Reading side-chain substitutions in a minibinder against a GFA family protein

The target is a GFA family protein from Paracoccaceae, possibly a single domain of it. Its site has three parts: an exposed strand edge, neighboring acidic loops, and a largely nonpolar patch of sheet.

Target sequence: MAQGVEGRCLCGAITIEVGIHRAETGACHCARCRRWSGVALNVFTAAPDQVTVTGEVAIYESEIAERAFCPRCGTSLWLQNPGEDYEFMVGIFDGAKDYPLISEIYIDRAFASCRFAGEHTRSTQADYEAKHPHIAEVD

Starting minibinder, 66 residues: NLVRIYLVDPQGNATLFTYEEDERGRLTLIKVQNLTREQYAEARRRLEERYLARRGLKPGKSPFFQ

Computed backbone of the complex, before any changes:
Amino acid sequence: MAQGVEGRCLCGAITIEVGIHRAETGACHCARCRRWSGVALNVFTAAPDQVTVTGEVAIYESEIAERAFCPRCGTSLWLQNPGEDYEFMVGIFDGAKDYPLISEIYIDRAFASCRFAGEHTRSTQADYEAKHPHIAEVD
Amino acid sequence: NLVRIYLVDPQGNATLFTYEEDERGRLTLIKVQNLTREQYAEARRRLEERYLARRGLKPGKSPFFQ
């Protein structure tokens, strides 16, 4: 468990303090994550009671997720399934620079230029959606 | 189809922008609503209920860390 990291958007209008959380990341190559992040989603998670957000945040609502961004500079901040933990874009937190990537999902959808190096769990779309059928229904 | 974007301030109040999407994906702003903290919390609770009904229940863990 890690304790205490701060993140900010590019322009600084939004800052985020995250308390206790696991110091590890997961990545997603699905089309929604790719379009929103520009490459692949790469996030760490934190429980809502560990999160303090300062600044006015824009939230794009979909059927399965809320995606938060800075309305001033466009920085992607977090993805959150309703009622679940925050999934924070790791790159806005300088203190997360050494978090290991431990899981990639939708690896069969990954662009060749966007695959992450290293040894970790990799799951295809089929493997992932077999365990999470509600995601497949949105496609 | 409708597209919704919330601007949420630090006190939890929100402004909801609702857009109508045409067949080419172009958005027209059709409504702006100011929501109190309680109204925004209720909107989020309703979204959570719909999402959990689709999943068949538990508040989940991150999909990456199972």
């Amino acid at each position: 468990m890690a304790q205490g990291v701060e993140g900010r958007c590019l322009c600084g209008a939004i800052t985020i303090e995250v308390g206790i959380h696991r110091a590890e990341t997961g990545a997603c190559h699905c089309a929604r994550c790719r379009r929103w992040s520009g490459v692949a989603l790469n996030v760490f998670t934190a429980a809502p009671d560990q999160v303090t957000v300062t600044g006015e945040v824009a939230i794009y609502e979909s059927e399965i997720a809320e995606r938060a961004f800075c309305p001033r500079c466009g920085t992607s901040l977090w993805l959150q399934n309703p009622g679940e933990d925050y999934e924070f874009m790791v790159g806005i937190f300088d203190g997360a620079k050494d978090y290991p990537l431990i899981s990639e999902i939708y690896i069969d959808r990954a662009f060749a230029s966007c695959r992450f190096a290293g040894e970790h769990t990799r799951s295809t779309q089929a493997d992932y959606e077999a365990k999470h059928p509600h995601i497949a229904e949105v496609d | 189809n409708l597209v919704r974007i919330y601007l949420v301030d630090p006190q939890g109040n929100a402004t909801l922008f609702t857009y109508e999407e045409d067949e080419r994906g172009r958005l027209t702003l059709i409504k702006v609503q100011n929501l109190t903290r309680e109204q925004y919390a209720e909107a989020r609770r309703r979204l959570e209920e719909r999402y959990l009904a689709r999943r068949g229940l538990k508040p989940g863990k991150s999909p990456f860390f199972q």

None of these binders was made or tested, so all structures and outcomes are predictions.

At the start, the binder's first strand pairs with target V57, I59 and E61 through backbone hydrogen bonds. Its helix faces the loops carrying target E63, E66, P82 and E84, and its tail reaches the patch around target V43 and I105. Each step modifies the best design so far and is compared with it.

Step 1 combines V to A at position 3 with L to Y at position 47, and the design ranks about the same. Alanine gives up valine's contact with target Y60, while tyrosine keeps leucine's partners and adds hydrogen bonds to the backbone of target S62 and A65. Gain and loss may cancel, and neither substitution is kept.

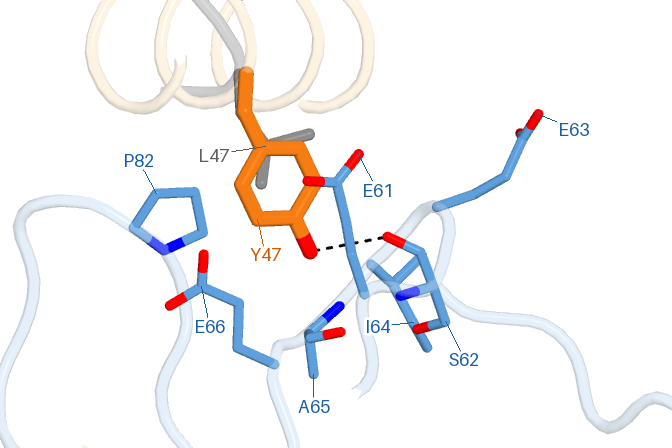
L to Y at binder position 47 beside target E61, S62, A65, E66 and P82, with the old side chain gray, the new one orange and target residues blue. Only one of the repeated predictions is pictured each time, with dashes for its possible hydrogen bonds; only those that persist from model to model count as bonds in the text.

Step 2, V to L at position 8 with F to Y at position 64, is predicted to bind worse. Leucine preserves the strand pairing. Tyrosine, however, leaves the patch around target L41, V43 and I105 that held phenylalanine, and the pose shifts. Burying a hydroxyl there may be costly, though the pair prevents a firm assignment.

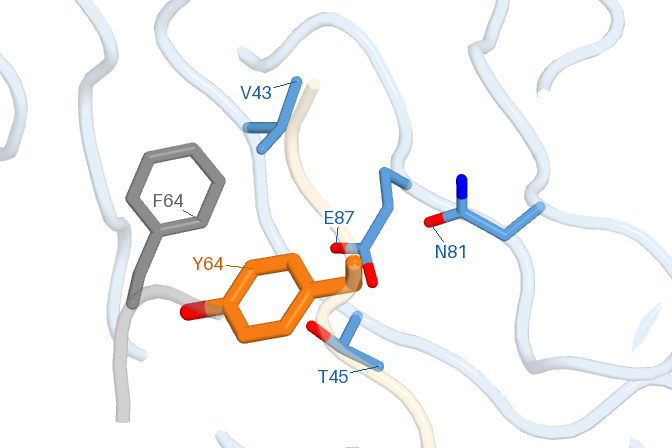
F to Y at position 64 near target V43, T45, N81 and E87, with the old binder laid onto the new pose.

Step 3 makes P to R at position 63 and F to R at position 64, and comes out level in the prediction. The binder repositions, both arginines only graze the target, and binder R55 gains a hydrogen bond to target H134. The contacts do not explain why losing so much nonpolar packing costs so little. The starting design stays.

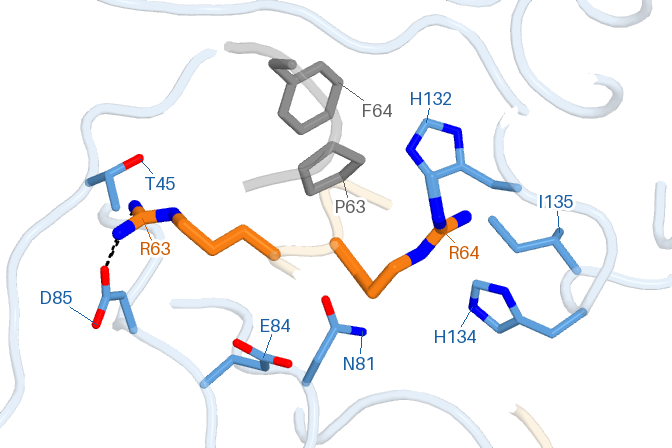
P to R at position 63 and F to R at position 64 near target N81, E84 and H134, with the old binder overlaid on the new pose.

With R to L at position 44, step 4 ranks worse. Arginine forms a salt bridge with target E66 and a hydrogen bond to target Q80. Leucine has neither the charge nor the side-chain donors for these, which probably accounts for the drop.

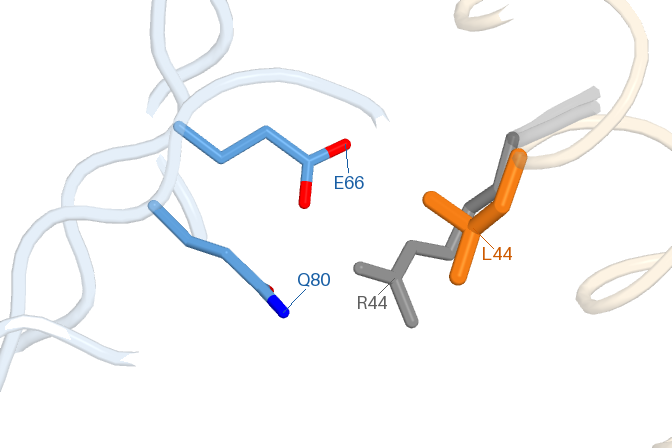
R to L at position 44, with target E66 and Q80.

Step 5, D to N at position 9, leaves the ranking essentially unchanged. Either side chain just brushes target E56, so removing a negative charge there seems to relieve little repulsion. The substitution is set aside.

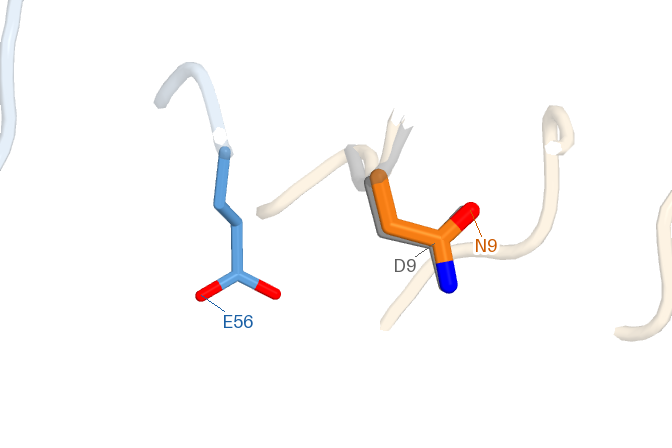
D to N at position 9, beside target E56.

Step 6 pairs D to N at position 9 with P to R at position 63, and is predicted to bind better. Proline rests against target Y128; in a shifted pose, arginine instead forms a salt bridge with target E24, despite lying against the positive target R22. Binder R50 also gains a salt bridge with target E61. Since asparagine alone makes no difference, arginine is the likelier cause, although it may need its partner. Both substitutions carry forward.

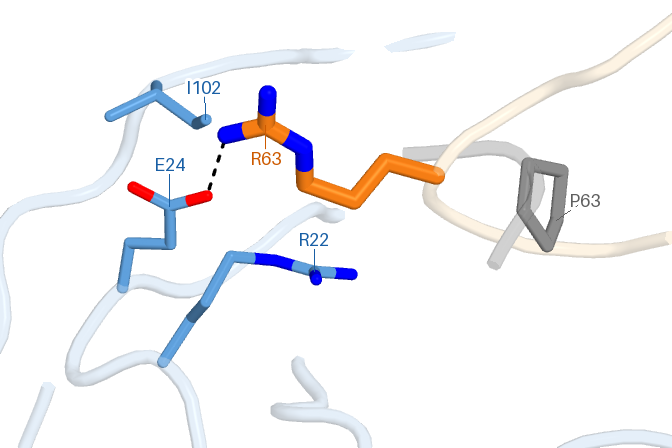
P to R at position 63 near target R22, E24 and I102, with the old binder laid onto the new pose.

In step 7, R to Q at position 54 comes out behind in the prediction. Arginine lies along target E63 and I64 and pairs with the glutamate's charge. The shorter, neutral glutamine finds no lasting partner and the binder moves, suggesting that arginine helps seat the helix on this acidic loop.

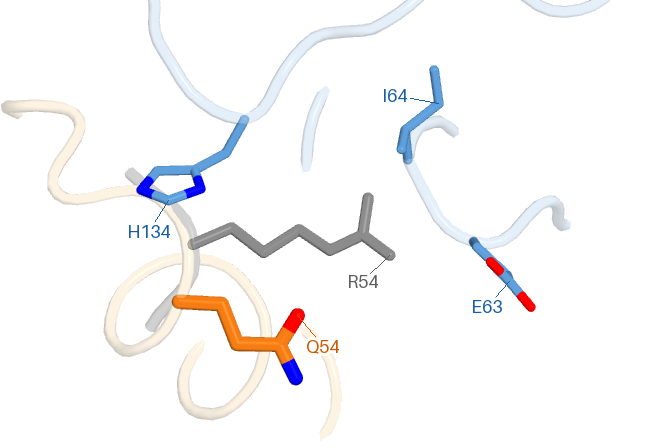
R to Q at position 54, with target E63, I64 and H134.

Step 8 changes S to Y at position 62 and ranks far worse. Serine sits against target H132, whereas tyrosine lies against target H134 in an altered pose, and the binder's helix loses contacts with target I64 and N81. The ring may be too bulky for the original arrangement, and new contacts apparently fail to compensate.

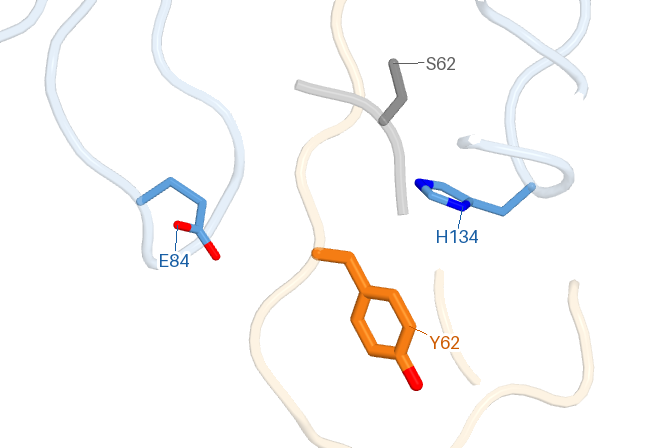
S to Y at position 62 near target E84 and H134, with the old binder overlaid on the new pose.

Step 9 joins E to A at position 48 with K to E at position 61, and predicted binding is about the same. Alanine still touches target P82, and the new glutamate only skims target H132. Binder Y51 loses its hydrogen bond to target E84. Small or opposing effects would both fit, and the pair is dropped.

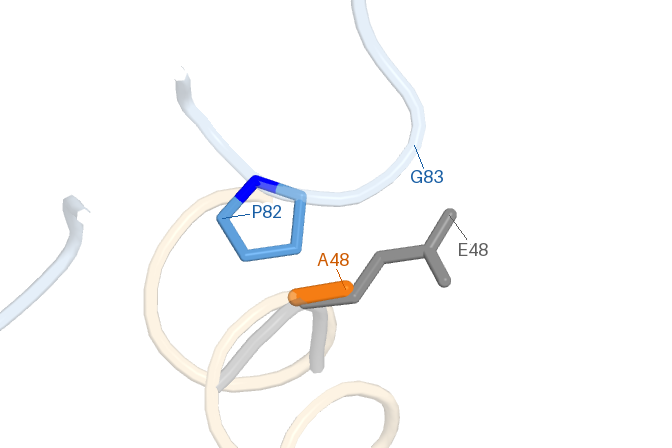
E to A at position 48, with target P82 and G83.

F to L at position 64, in step 10, is predicted to bind worse. In the best design so far, phenylalanine spreads across target E24, T25, G26, T45, I102 and S103. Leucine reaches only target I105, and neighboring tail residues lose contacts too. Nonpolar character alone seems insufficient to replace the broad ring.

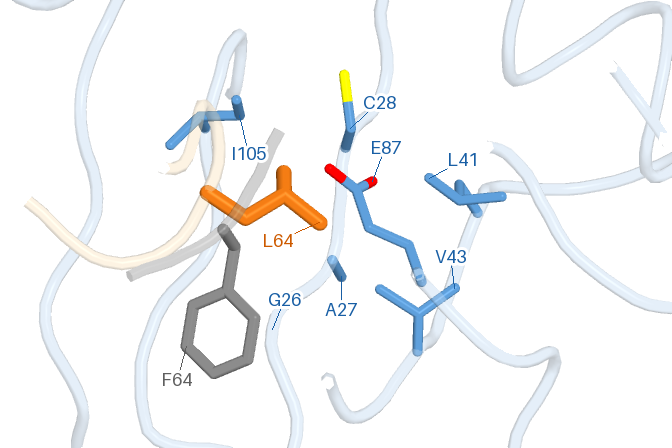
F to L at position 64, with target G26, L41, V43 and I105.

Step 11 makes Y to Q at position 51, and the design ranks worse. Tyrosine fits among target I64, N81, E84 and H134 and hydrogen-bonds to that glutamate. Glutamine trades all this for a hydrogen bond to the backbone of target E63, probably a poor exchange for a ring spanning the loops.

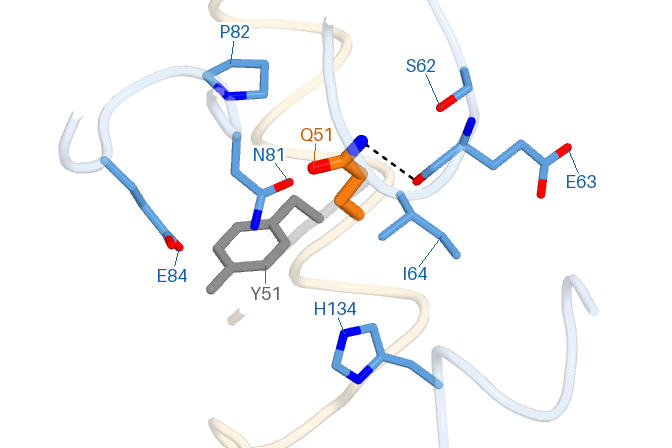
Y to Q at position 51, with target E63, I64, N81, E84 and H134.

For step 12, I to F at position 5, the design comes out behind in the prediction. Isoleucine leans on target Y60, while phenylalanine meets target A58 and F69 instead. A compact, beta-branched residue may better suit both the strand and the space beside it.

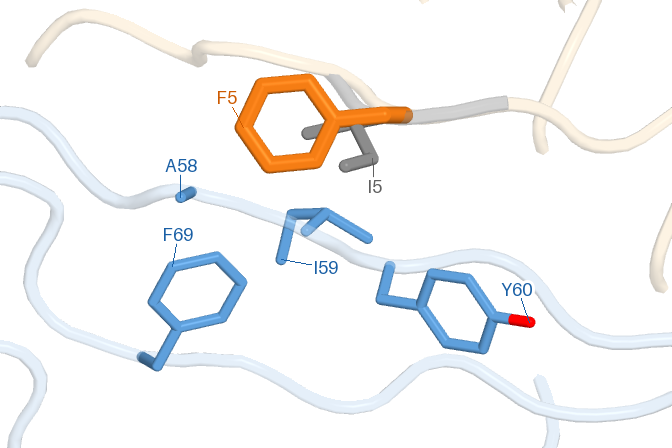
I to F at position 5, with target A58, Y60 and F69.

Step 13, S to E at position 62, ranks worse. Glutamate loses serine's contact with target H132 without finding another, and binder R63 no longer lies against target R22 and E24. Since both tyrosine and glutamate fall behind, small size may be what matters here.

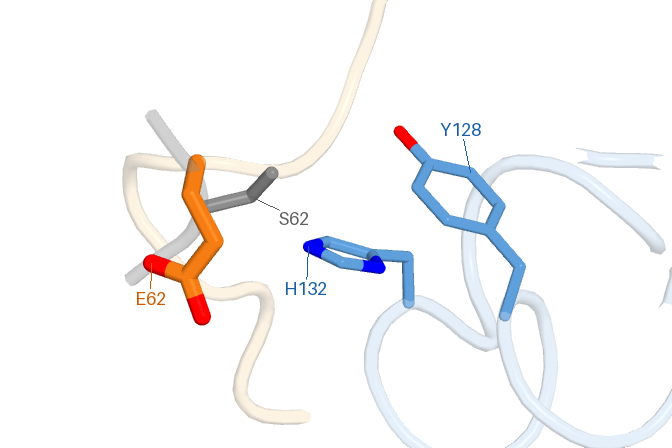
S to E at position 62, with target Y128 and H132.

Step 14 changes E to R at position 21 and comes out ahead in the prediction. On the binder's second strand, glutamate has no stable target contact and arginine merely grazes target Y60, so direct contacts do not explain the gain. Elsewhere, binder Y51 picks up target P82 and binder F64 picks up target V43, while other helix contacts disappear. The charge reversal may suit the generally acidic site. It is kept.

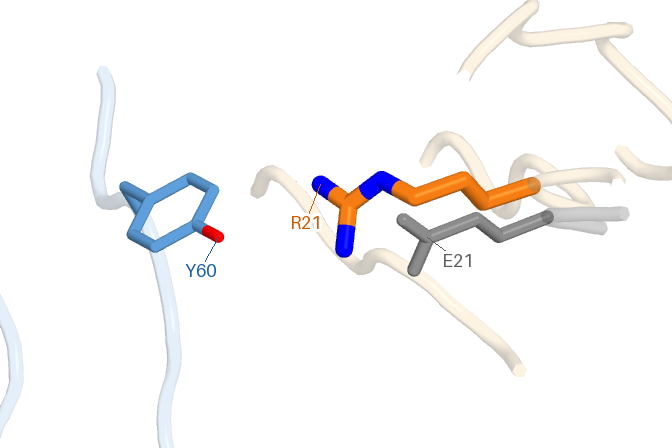
E to R at position 21, beside target Y60.

Step 15 combines I to W at position 5 with Y to N at position 51, and is predicted to bind far worse. Tryptophan exchanges target Y60 for A58, and asparagine scarcely reaches target N81 and P82, where tyrosine sits snugly. Both echo earlier losses, but their shares cannot be separated.

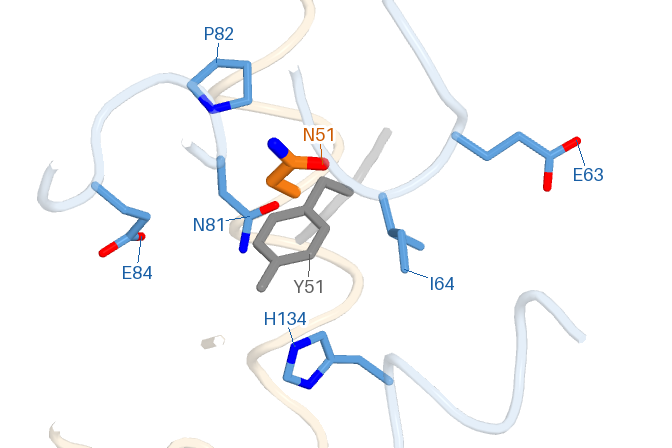
Y to N at position 51, with target I64, N81, P82 and H134.

With Y to V at position 51, step 16 ranks worse. Valine keeps contact with target I64 and P82 but loses target N81 and H134, along with the hydrogen bond to target E84. Tyrosine's reach and polar tip may both matter.

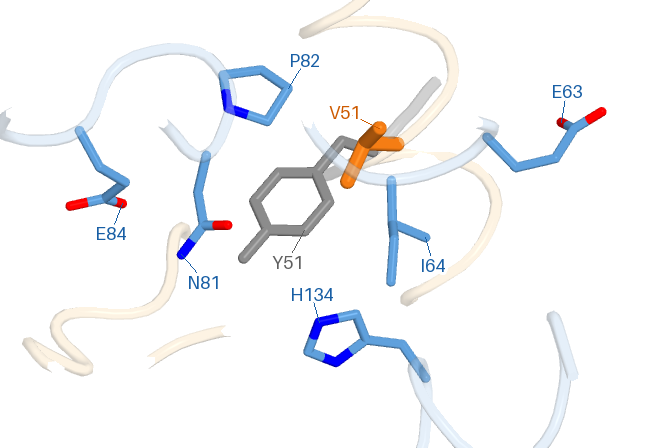
Y to V at position 51, with target I64, P82, E84 and H134.

Step 17, E to A at position 48, is predicted to bind better. Alanine retains target P82 and releases target G83, while binder Y51 gains a hydrogen bond to target H134 and binder R63 settles against target I102. Removing an acid near acidic loops plausibly helps. Step 9's level result may reflect its second substitution or its different background. Alanine is carried forward.

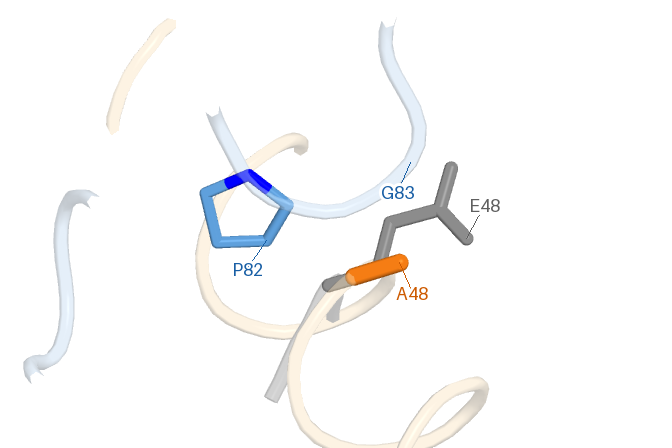
E to A at position 48, beside target P82 and G83.

Step 18 makes Y to M at position 51 and K to S at position 58, and comes out behind in the prediction. Methionine fits against target I64, A65, N81 and P82 but loses tyrosine's packing and hydrogen bond with target H134. Serine gives up only a faint contact with target H132. The missing ring is the likelier cause, though it is not isolated here.

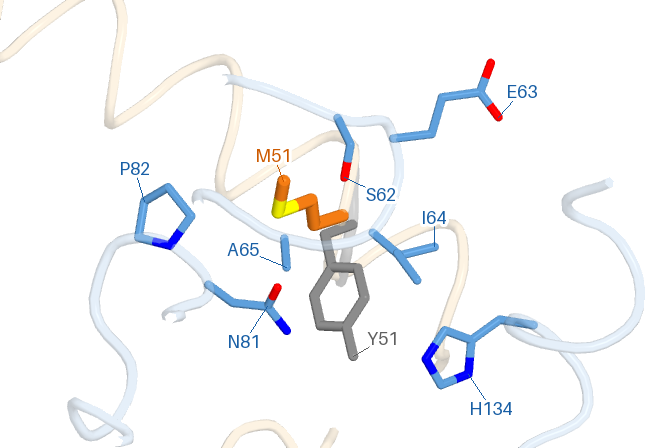
Y to M at position 51, with target I64, A65, N81, P82 and H134.

The best design overall comes from step 17 and ranks far better than the start, with a confidently predicted interface. It carries D to N at position 9, E to R at position 21, E to A at position 48 and P to R at position 63.

Final sequence: NLVRIYLVNPQGNATLFTYERDERGRLTLIKVQNLTREQYAEARRRLAERYLARRGLKPGKSRFFQ

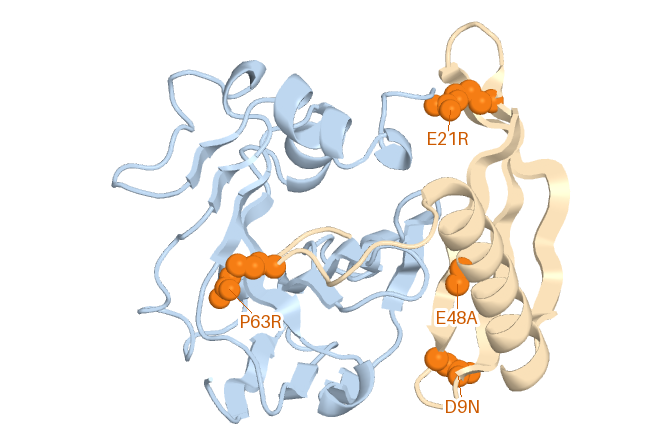
The whole final complex, with the target pale blue, the binder pale orange and side chains that differ from the start as orange spheres.

Against this target, the predictions favor a strand that pairs with the exposed edge through binder positions 4, 6 and 8, with isoleucine rather than a large aromatic at position 5. On the binder's helix, they favor arginine at positions 44 and 54, facing the acidic loops, and tyrosine at position 51, where every design with a replacement ranks worse. Exchanging glutamate for arginine at binder position 21 and for alanine at position 48 also helps, suggesting that surplus negative charge is best avoided.

In the binder's tail, the predictions favor a small serine at position 62, arginine at position 63 near target E24 (adopted together with asparagine at position 9), and phenylalanine over leucine at position 64. Binder F65, never varied, ends up covering the patch around target L41, V43 and I105. The main things to avoid are bulk at binder positions 5 and 62, neutral replacements for the arginines at 44 and 54, and loss of the tyrosine that spans the target's loops.